Researcher: The target is a DUF1476 family protein from Rhodospirillales, possibly just one domain of it. Its site is a helical surface of hydrophobic side chains among charged ones, and the binder is a nanobody.

Target sequence: MTGNDNAFDDRKKSQEAKYKMDEERQFKLRARRNKLLGLWAAAQMGLSDAEAAEFAKEAVMIGLEAPNDEQFILRLCKRAGEIDESRLVEELSRAEEQAEKQIAAEFPTALDTDHEQVGG

Starting nanobody: EVQLVESGGGLVQPGGSLTLSCAASGFTFSSSIMAWYRQAPGKKRELVAGVLSSGSTYYMDSVKGRFTISRDNAKNSVYLQMNSLRAEDTAVYYCAAHEFLSGGTIKIYWGQGTLVTVSS

Co-folded model of the target and the binder:
């Protein structure tokens, strides 16, 4: 039923939207998600507020460098020291959900209300 | 008004060198991640190199050892020294800034791009 192939419809719709605005939103979402994951990791590492802010910037930068989320997690894990890769993977999903909520609240778009109507 | 103005692109032979410069204004440069991205025809825009406000640098694997990113906070400028250029380095190169704001928002700003062509 949820035939999985409908994920390609979401990609098609995104590609047909204003390409430049979609790229900017993608960067905002990914940066926010990666910042949140970095802050979570910093808390697990017991870092001070100042150290956590810097680590969050590193997490954002690593995510920008990485070609995909799998490589992002692997590279972040190398910087996170004692945190297991599996824990980072679990927290990425939570960070992504939070980033979507925060970005939607900060940068609402008219298309957010029509997203579920893929129609096509 | 945010401005990122790239310069230094051009035509160069394989094995040659170029220095890209980016002059920035209109945002808090000293708290931003500064980066160079590139986009070749038919490919997605990809990070080439980045530098944190702390001075830490990051590079994609294919340019490591050949490219050097640097920043001058006093001049609000970022540079990309590109050595040992190869045909596959041909792309439009974009200066970008990821500004970390006090409310937790991360904004991204893009330059107009400068073309680098590596060809015999």
């Amino acid at each position: 039923m949820t035939g999985n192939d409908n994920a390609f419809d979401d990609r098609k719709k995104s590609q047909e939207a204003k390409y430049k605005m979609d790229e900017e939103r993608q960067f905002k979402l990914r940066a926010r998600r990666n910042k949140l994951l970095g802050l979570w990791a910093a808390a697990q590492m017991g870092l001070s507020d100042a150290e956590a802010a810097e680590f969050a910037k590193e997490a954002v930068m690593i995510g920008l460098e990485a070609p995909n989320d799998e490589q992002f997690i692997l590279r972040l894990c190398k910087r996170a020291g004692e945190i297991d890769e599996s824990r980072l993977v679990e927290e990425l999903s939570r960070a992504e959900e939070q980033a979507e909520k925060q970005i939607a609240a900060e940068f609402p778009t008219a298309l957010d209300t029509d997203h579920e109507q893929v129609g096509g | 008004e945010v401005q990122l103005v790239e310069s230094g692109g051009g035509l160069v032979q394989p094995g040659g060198s170029l220095t890209l410069s980016c002059a920035a204004s209109g945002f808090t440069f000293s708290s931003s991640i500064m980066a160079w991205y590139r986009q070749a025809p038919g490919k997605k825009r990809e990070l080439v190199a980045g530098v944190l406000s702390s001075g830490s640098t990051y590079y994609m694997d294919s340019v490591k050892g050949r490219f050097t990113i640097s920043r001058d906070n006093a001049k609000n400028s970022v540079y990309l020294q590109m050595n040992s250029l190869r045909a596959e380095d041909t792309a439009v190169y974009y200066c970008a800034a990821h500004e970390f704001l006090s409310g937790g928002t991360i904004k991204i700003y893009w330059g107009q791009g400068t073309l680098v062509t590596v060809s015999s």

How do they meet?

Modeller: Every structure and outcome here comes from a computed prediction of how the chains fit together, with nothing measured. Numbering is sequential along each chain. The binder's Ile33, Leu47, Leu52 and Tyr58 surround target Met61. In CDR3, His98 rests on target Leu64, Phe100 on Lys57 and Val60, Ile106 on Ala31 and Lys35, and Ile108 on Phe27.

Researcher: What does T105A do in CDR3?

Modeller: Predicted binding is stronger, and this design becomes the incumbent, the best so far and the base for further edits. Threonine hydrogen-bonds to target Glu106, while alanine only grazes that residue and Arg32. The contacts don't explain the gain, though a smaller side chain may let the loop settle.

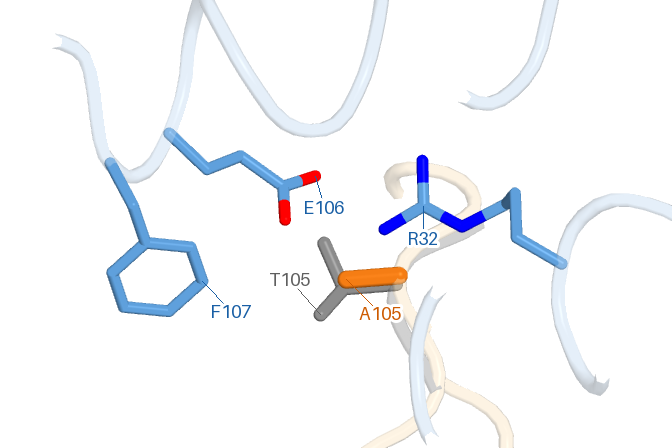
T105A beside target Arg32, Glu106 and Phe107, with the old side chain gray, the new one orange and target residues blue. Throughout, dashed lines are the polar contacts of just the one model drawn; the description keeps to bonds found in a majority of the models.

Researcher: And S31E in CDR1 with F100G in CDR3?

Modeller: That design is expected to be a much weaker binder. In the incumbent, Ser31 brushes target Lys57, and Phe100 lies against target Lys35, Lys57 and Val60. The variant cannot be placed reliably. Losing the ring is a plausible cause, but the two edits aren't separated.

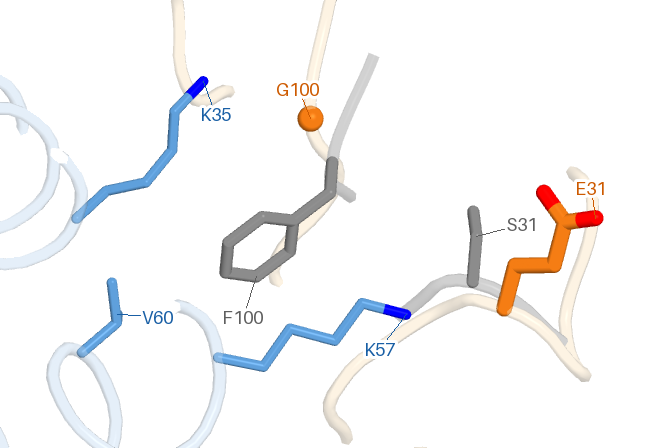
F100G and S31E overlaid on the incumbent's pose, with target Lys35, Lys57 and Val60.

Researcher: What about F100L together with G50A in CDR2?

Modeller: Predicted binding is far weaker, with no dependable docking. Leucine is hydrophobic but lacks phenylalanine's flat face, and alanine adds a methyl where binder Gly50 just reaches target Met61. Either could spoil the fit.

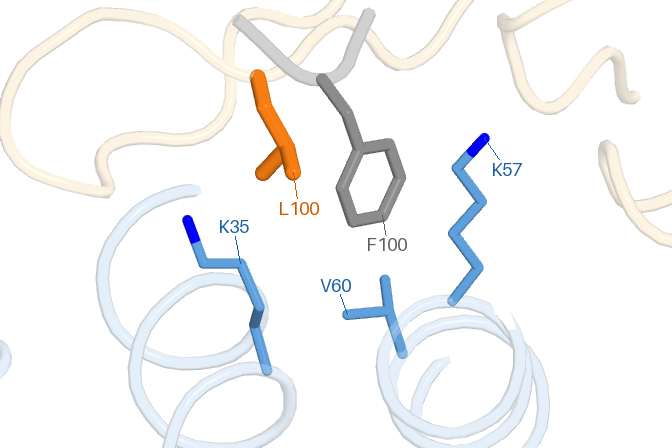
F100L laid onto the incumbent's pose, with target Lys35, Lys57 and Val60.

Researcher: How does A105L fare?

Modeller: It is expected to be a much weaker binder. Alanine sits at the edge of target Arg32 and Glu106, and the leucine design's placement is uncertain. With alanine ahead of threonine and leucine far behind, I infer that room here is limited.

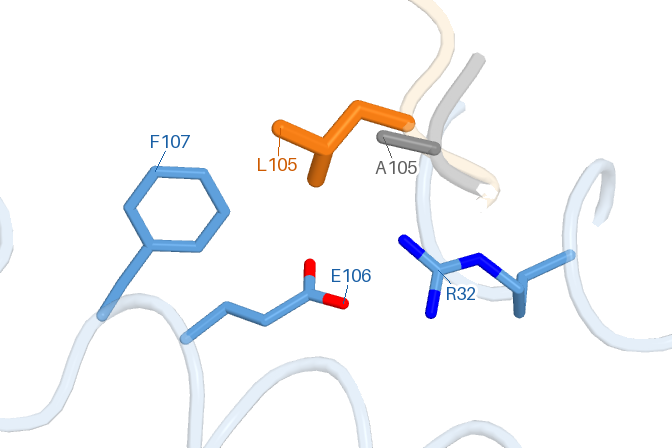
A105L near target Arg32, Glu106 and Phe107.

Researcher: What happens with L52H in CDR2?

Modeller: Predicted binding is far weaker. Leucine leans on target Met61, whereas the histidine design yields no trustworthy contacts. A rigid, polar ring may be a poor partner for methionine's greasy side chain.

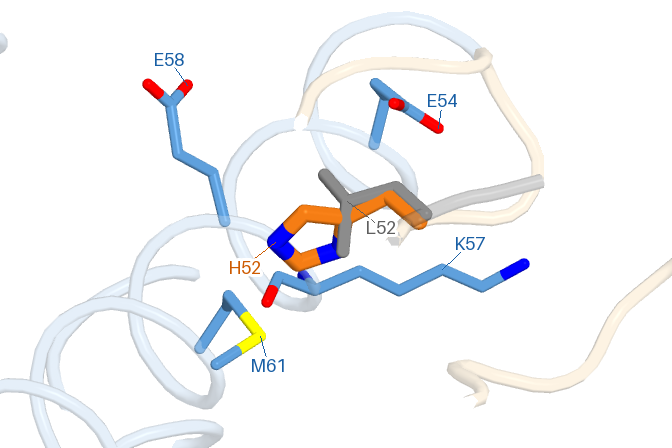
L52H overlaid on the incumbent's pose, with target Glu54, Lys57, Glu58 and Met61.

Researcher: And G50R?

Modeller: This design is expected to be a much weaker binder. Glycine lies just within reach of target Met61, and with arginine no convincing complex emerges. Although acidic target residues are nearby, there may be no space for so long a side chain.

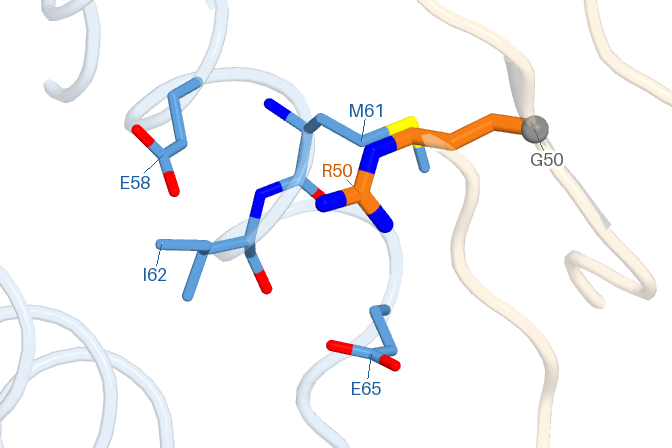
G50R laid onto the incumbent's pose, with target Glu58, Met61, Ile62 and Glu65.

Researcher: What does F100Y do?

Modeller: It makes predicted binding far weaker. Tyrosine adds only a hydroxyl to the ring resting on target Lys35, Lys57 and Val60, yet the binder's position becomes uncertain. The hydroxyl may be crowded, or buried without a hydrogen-bond partner.

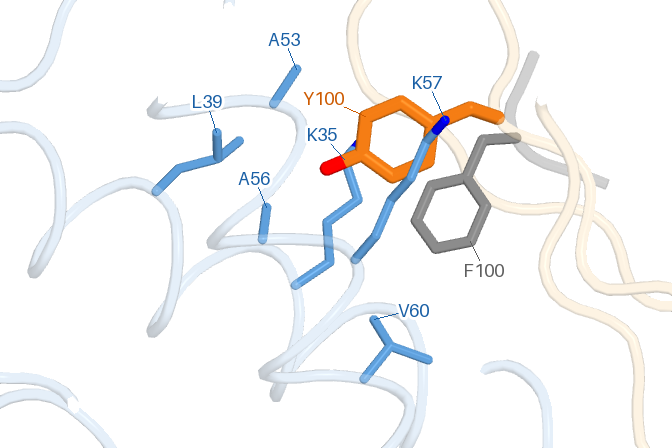
F100Y among target Lys35, Leu39, Ala53, Ala56, Lys57 and Val60.

Researcher: How about G50A paired with I106V in CDR3?

Modeller: A much weaker binder is expected, and its contacts can't be read reliably. Valine trims the isoleucine that covers target Ala31 and Lys35, while alanine adds bulk near target Met61. Both designs containing G50A fare badly, which casts suspicion on it, but neither isolates it.

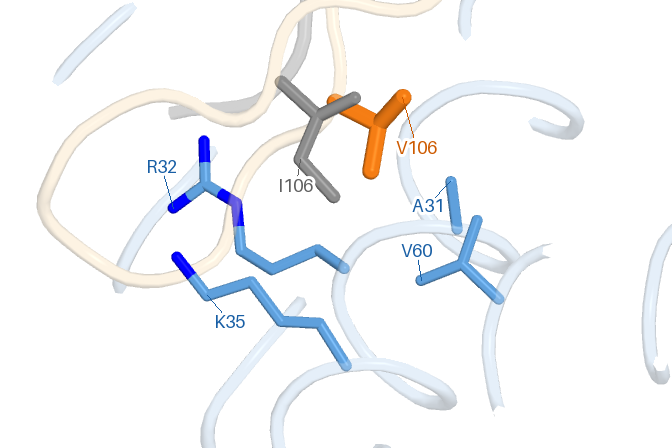
I106V overlaid on the incumbent's pose, with target Ala31, Arg32, Lys35 and Val60.

Researcher: And I106E alone?

Modeller: Predicted binding is weaker. The binder's new glutamate lies against target Arg32 and Lys35 and forms salt bridges with both, and binder Ile33 gains contact with target Lys57. However, the packing on target Ala31 is gone. The salt bridges probably don't repay that loss and the cost of drawing a charge out of water.

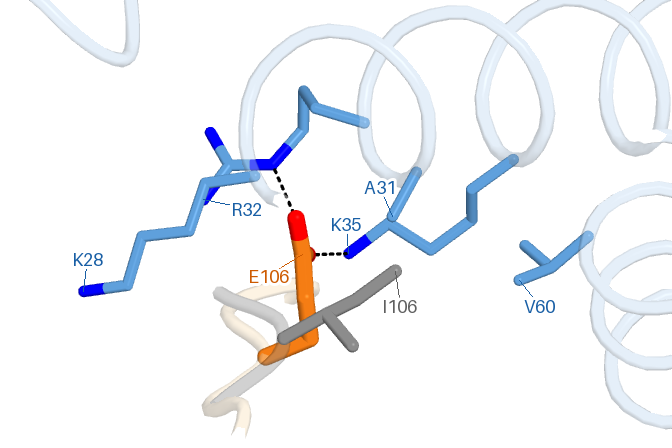
I106E with target Lys28, Ala31, Arg32, Lys35 and Val60.

Researcher: What comes of Y58S in CDR2?

Modeller: The design is expected to be a stronger binder, so Y58S joins T105A in the incumbent. Tyrosine touches target Met61 and hydrogen-bonds to target Glu58; serine gives up that bond, keeps Met61 and meets target Glu65. Binder Leu47 loses contact with target Met61, and binder Trp110 with target Phe27. A small polar residue may fit better beside Glu65, though the contacts don't clearly account for the gain.

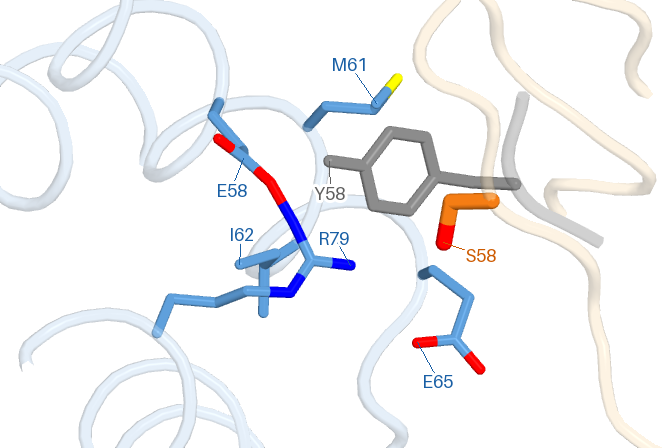
Y58S with target Glu58, Met61, Ile62, Glu65 and Arg79.

Researcher: What about F100E?

Modeller: Predicted binding is far weaker, and no reliable arrangement appears. Glutamate might seem suited to target Lys35 and Lys57, but phenylalanine presumably uses their hydrocarbon stems, along with target Val60, as a nonpolar surface. A carboxylate would cover that poorly.

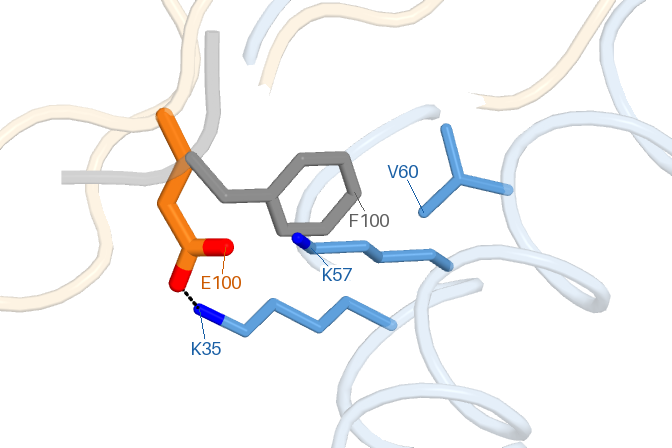
F100E beside target Lys35, Lys57 and Val60.

Researcher: How does S56R in CDR2 fare?

Modeller: Predicted binding is about the same, so the incumbent stays. Serine skims target Glu58 and Met61. Arginine lies along Glu58 and forms a salt bridge with it, but also approaches target Arg79, so attraction and repulsion may cancel.

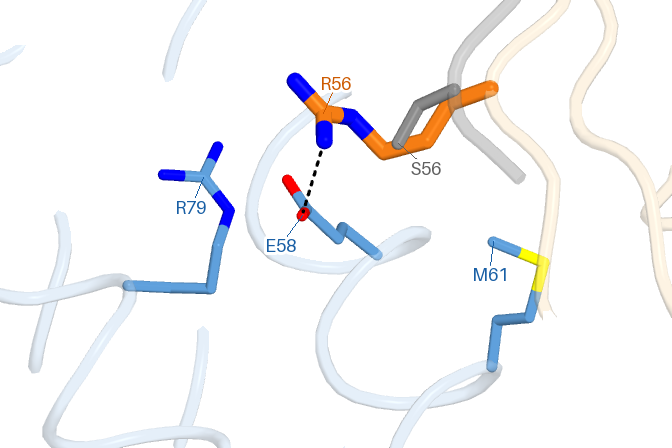
S56R near target Glu58, Met61 and Arg79.

Researcher: And S58I with A105V?

Modeller: The pair is expected to give a much weaker binder, with no credible placement. Branched hydrophobic groups replace the serine against target Met61 and Glu65 and the alanine near target Arg32 and Glu106. Neither edit can be blamed alone, and size is an incomplete explanation, since the starting design docks with tyrosine and threonine there.

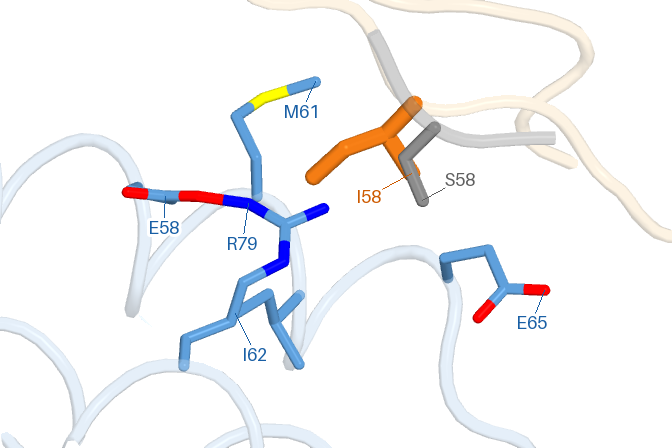
S58I with target Glu58, Met61, Ile62, Glu65 and Arg79.

Researcher: What does H98F do in CDR3?

Modeller: It leaves predicted binding essentially unchanged and isn't kept. Histidine contacts target Phe27 and Leu64, and phenylalanine only Leu64. Meanwhile binder Ile108 gains target Lys28 and binder Trp110 regains Phe27, which looks like an even trade.

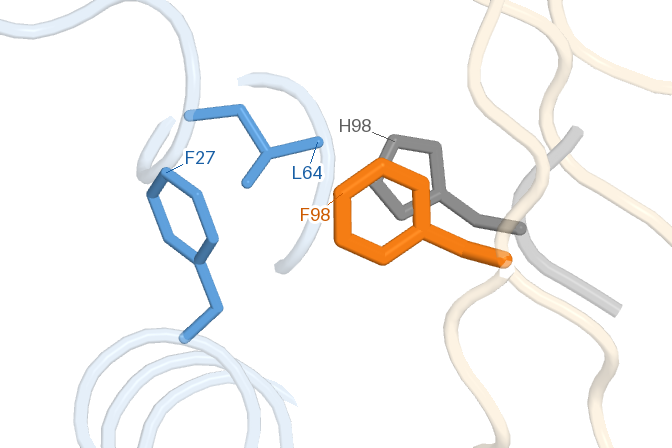
H98F beside target Phe27 and Leu64.

Researcher: And H98F combined with I33L in CDR1?

Modeller: Predicted binding is stronger, and both edits enter the incumbent. Binder Ile33 contacts target Val60 and Met61, whereas Leu33 contacts Met61 and Leu64, and Phe98 now reaches both target Phe27 and Leu64. Elsewhere, binder Ser31 gains a backbone hydrogen bond to target Lys57, binder Tyr37 meets Phe27, and binder Ile108 meets target Lys28. Binder Ser54 loses its bond to target Glu54. Since H98F alone is neutral, I33L appears to matter, either by itself or by helping the ring fit this hydrophobic patch.

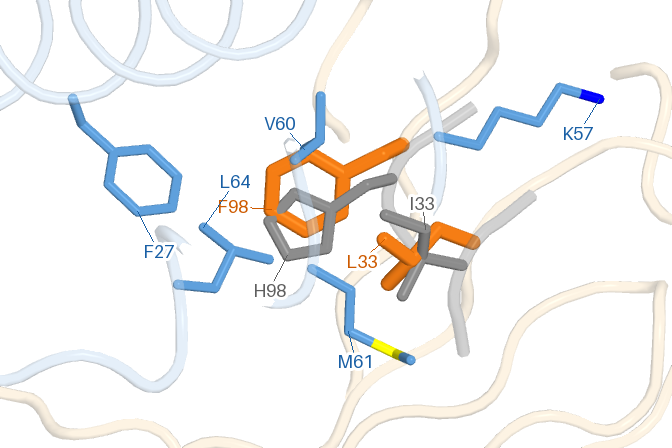
I33L and H98F with target Phe27, Lys57, Val60, Met61 and Leu64.

Researcher: What about S31E with L52S?

Modeller: That design is expected to be a far weaker binder. Binder Glu31 keeps the backbone bond to target Lys57 and adds a salt bridge, but sits near the like-charged target Glu54. Binder Leu52 spans target Lys57, Glu58 and Met61, while serine retains only Met61. Binder Leu33 also loses target Leu64, though binder Ser58 gains target Glu65. Lost packing, repulsion or both could be responsible.

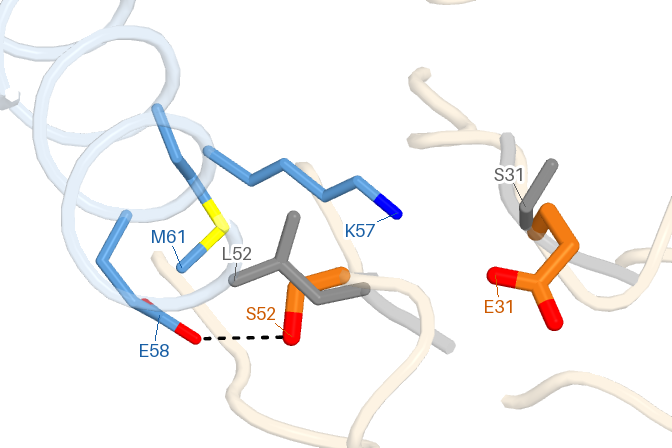
L52S and S31E with target Lys57, Glu58 and Met61.

Researcher: How does S56R fare on the present incumbent?

Modeller: Here predicted binding is stronger, and the edit is kept. Serine only grazes target Met61; arginine lies against both Met61 and target Glu58, forming a salt bridge with the latter while still near target Arg79. Binder Ser53 gains a hydrogen bond to target Lys57. In CDR3, Leu101 and Gly103 make backbone bonds to target Lys35, as Gly104 loses its own to target Arg32 and Lys35. The added Met61 packing or these rearrangements may explain why an edit that is neutral without I33L and H98F helps alongside them.

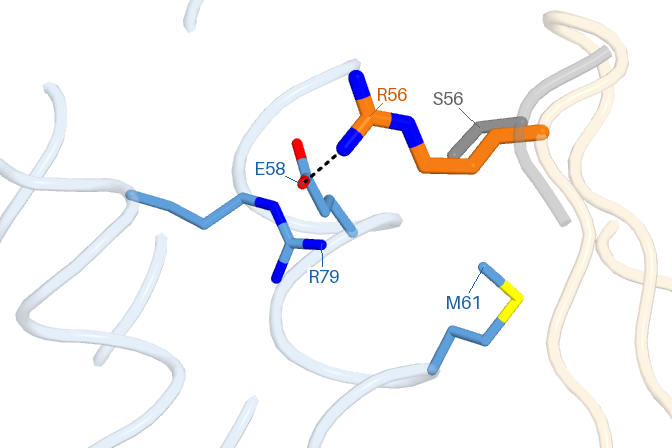
S56R beside target Glu58, Met61 and Arg79.

Researcher: Which design ranks highest overall?

Modeller: The one carrying I33L, S56R, Y58S, H98F and T105A. It is expected to be a much stronger binder than the start, and its interface is predicted with confidence.

Its sequence: EVQLVESGGGLVQPGGSLTLSCAASGFTFSSSLMAWYRQAPGKKRELVAGVLSSGRTSYMDSVKGRFTISRDNAKNSVYLQMNSLRAEDTAVYYCAAFEFLSGGAIKIYWGQGTLVTVSS

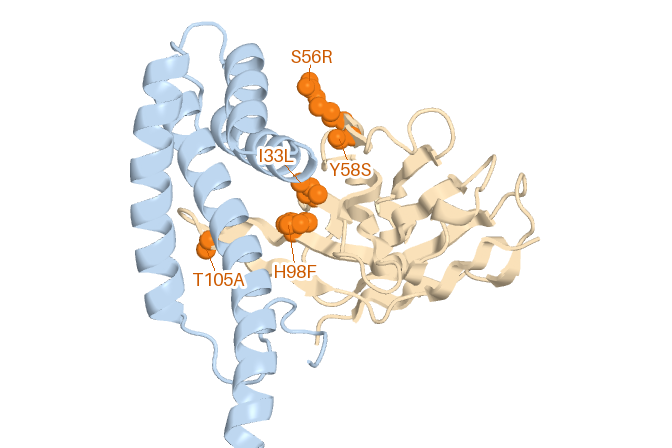
The whole final complex, with the target pale blue, the binder pale orange and side chains that differ from the start as orange spheres.

Researcher: So what does this target want from a binder?

Modeller: The predictions favor closely fitted hydrophobic cover. The binder's Leu33 and Leu52 sit on target Met61; Leu33, Leu47 and Phe98 on target Leu64; and Tyr37, Phe98, Ile108 and Trp110 on target Phe27. Binder position 100 does best with phenylalanine against target Lys35, Lys57 and Val60, and position 106 with isoleucine against target Ala31 and Lys35.

Around that core, they favor small residues in the binder, namely Gly50, Ser58 and Ala105, with the CDR3 backbone hydrogen-bonding to target Lys35. Arginine suits binder position 56 when it both packs on target Met61 and pairs with target Glu58. They disfavor large side chains at binder positions 50 and 105, and polar or charged replacements at 52, 100 and 106, even where a salt bridge is on offer.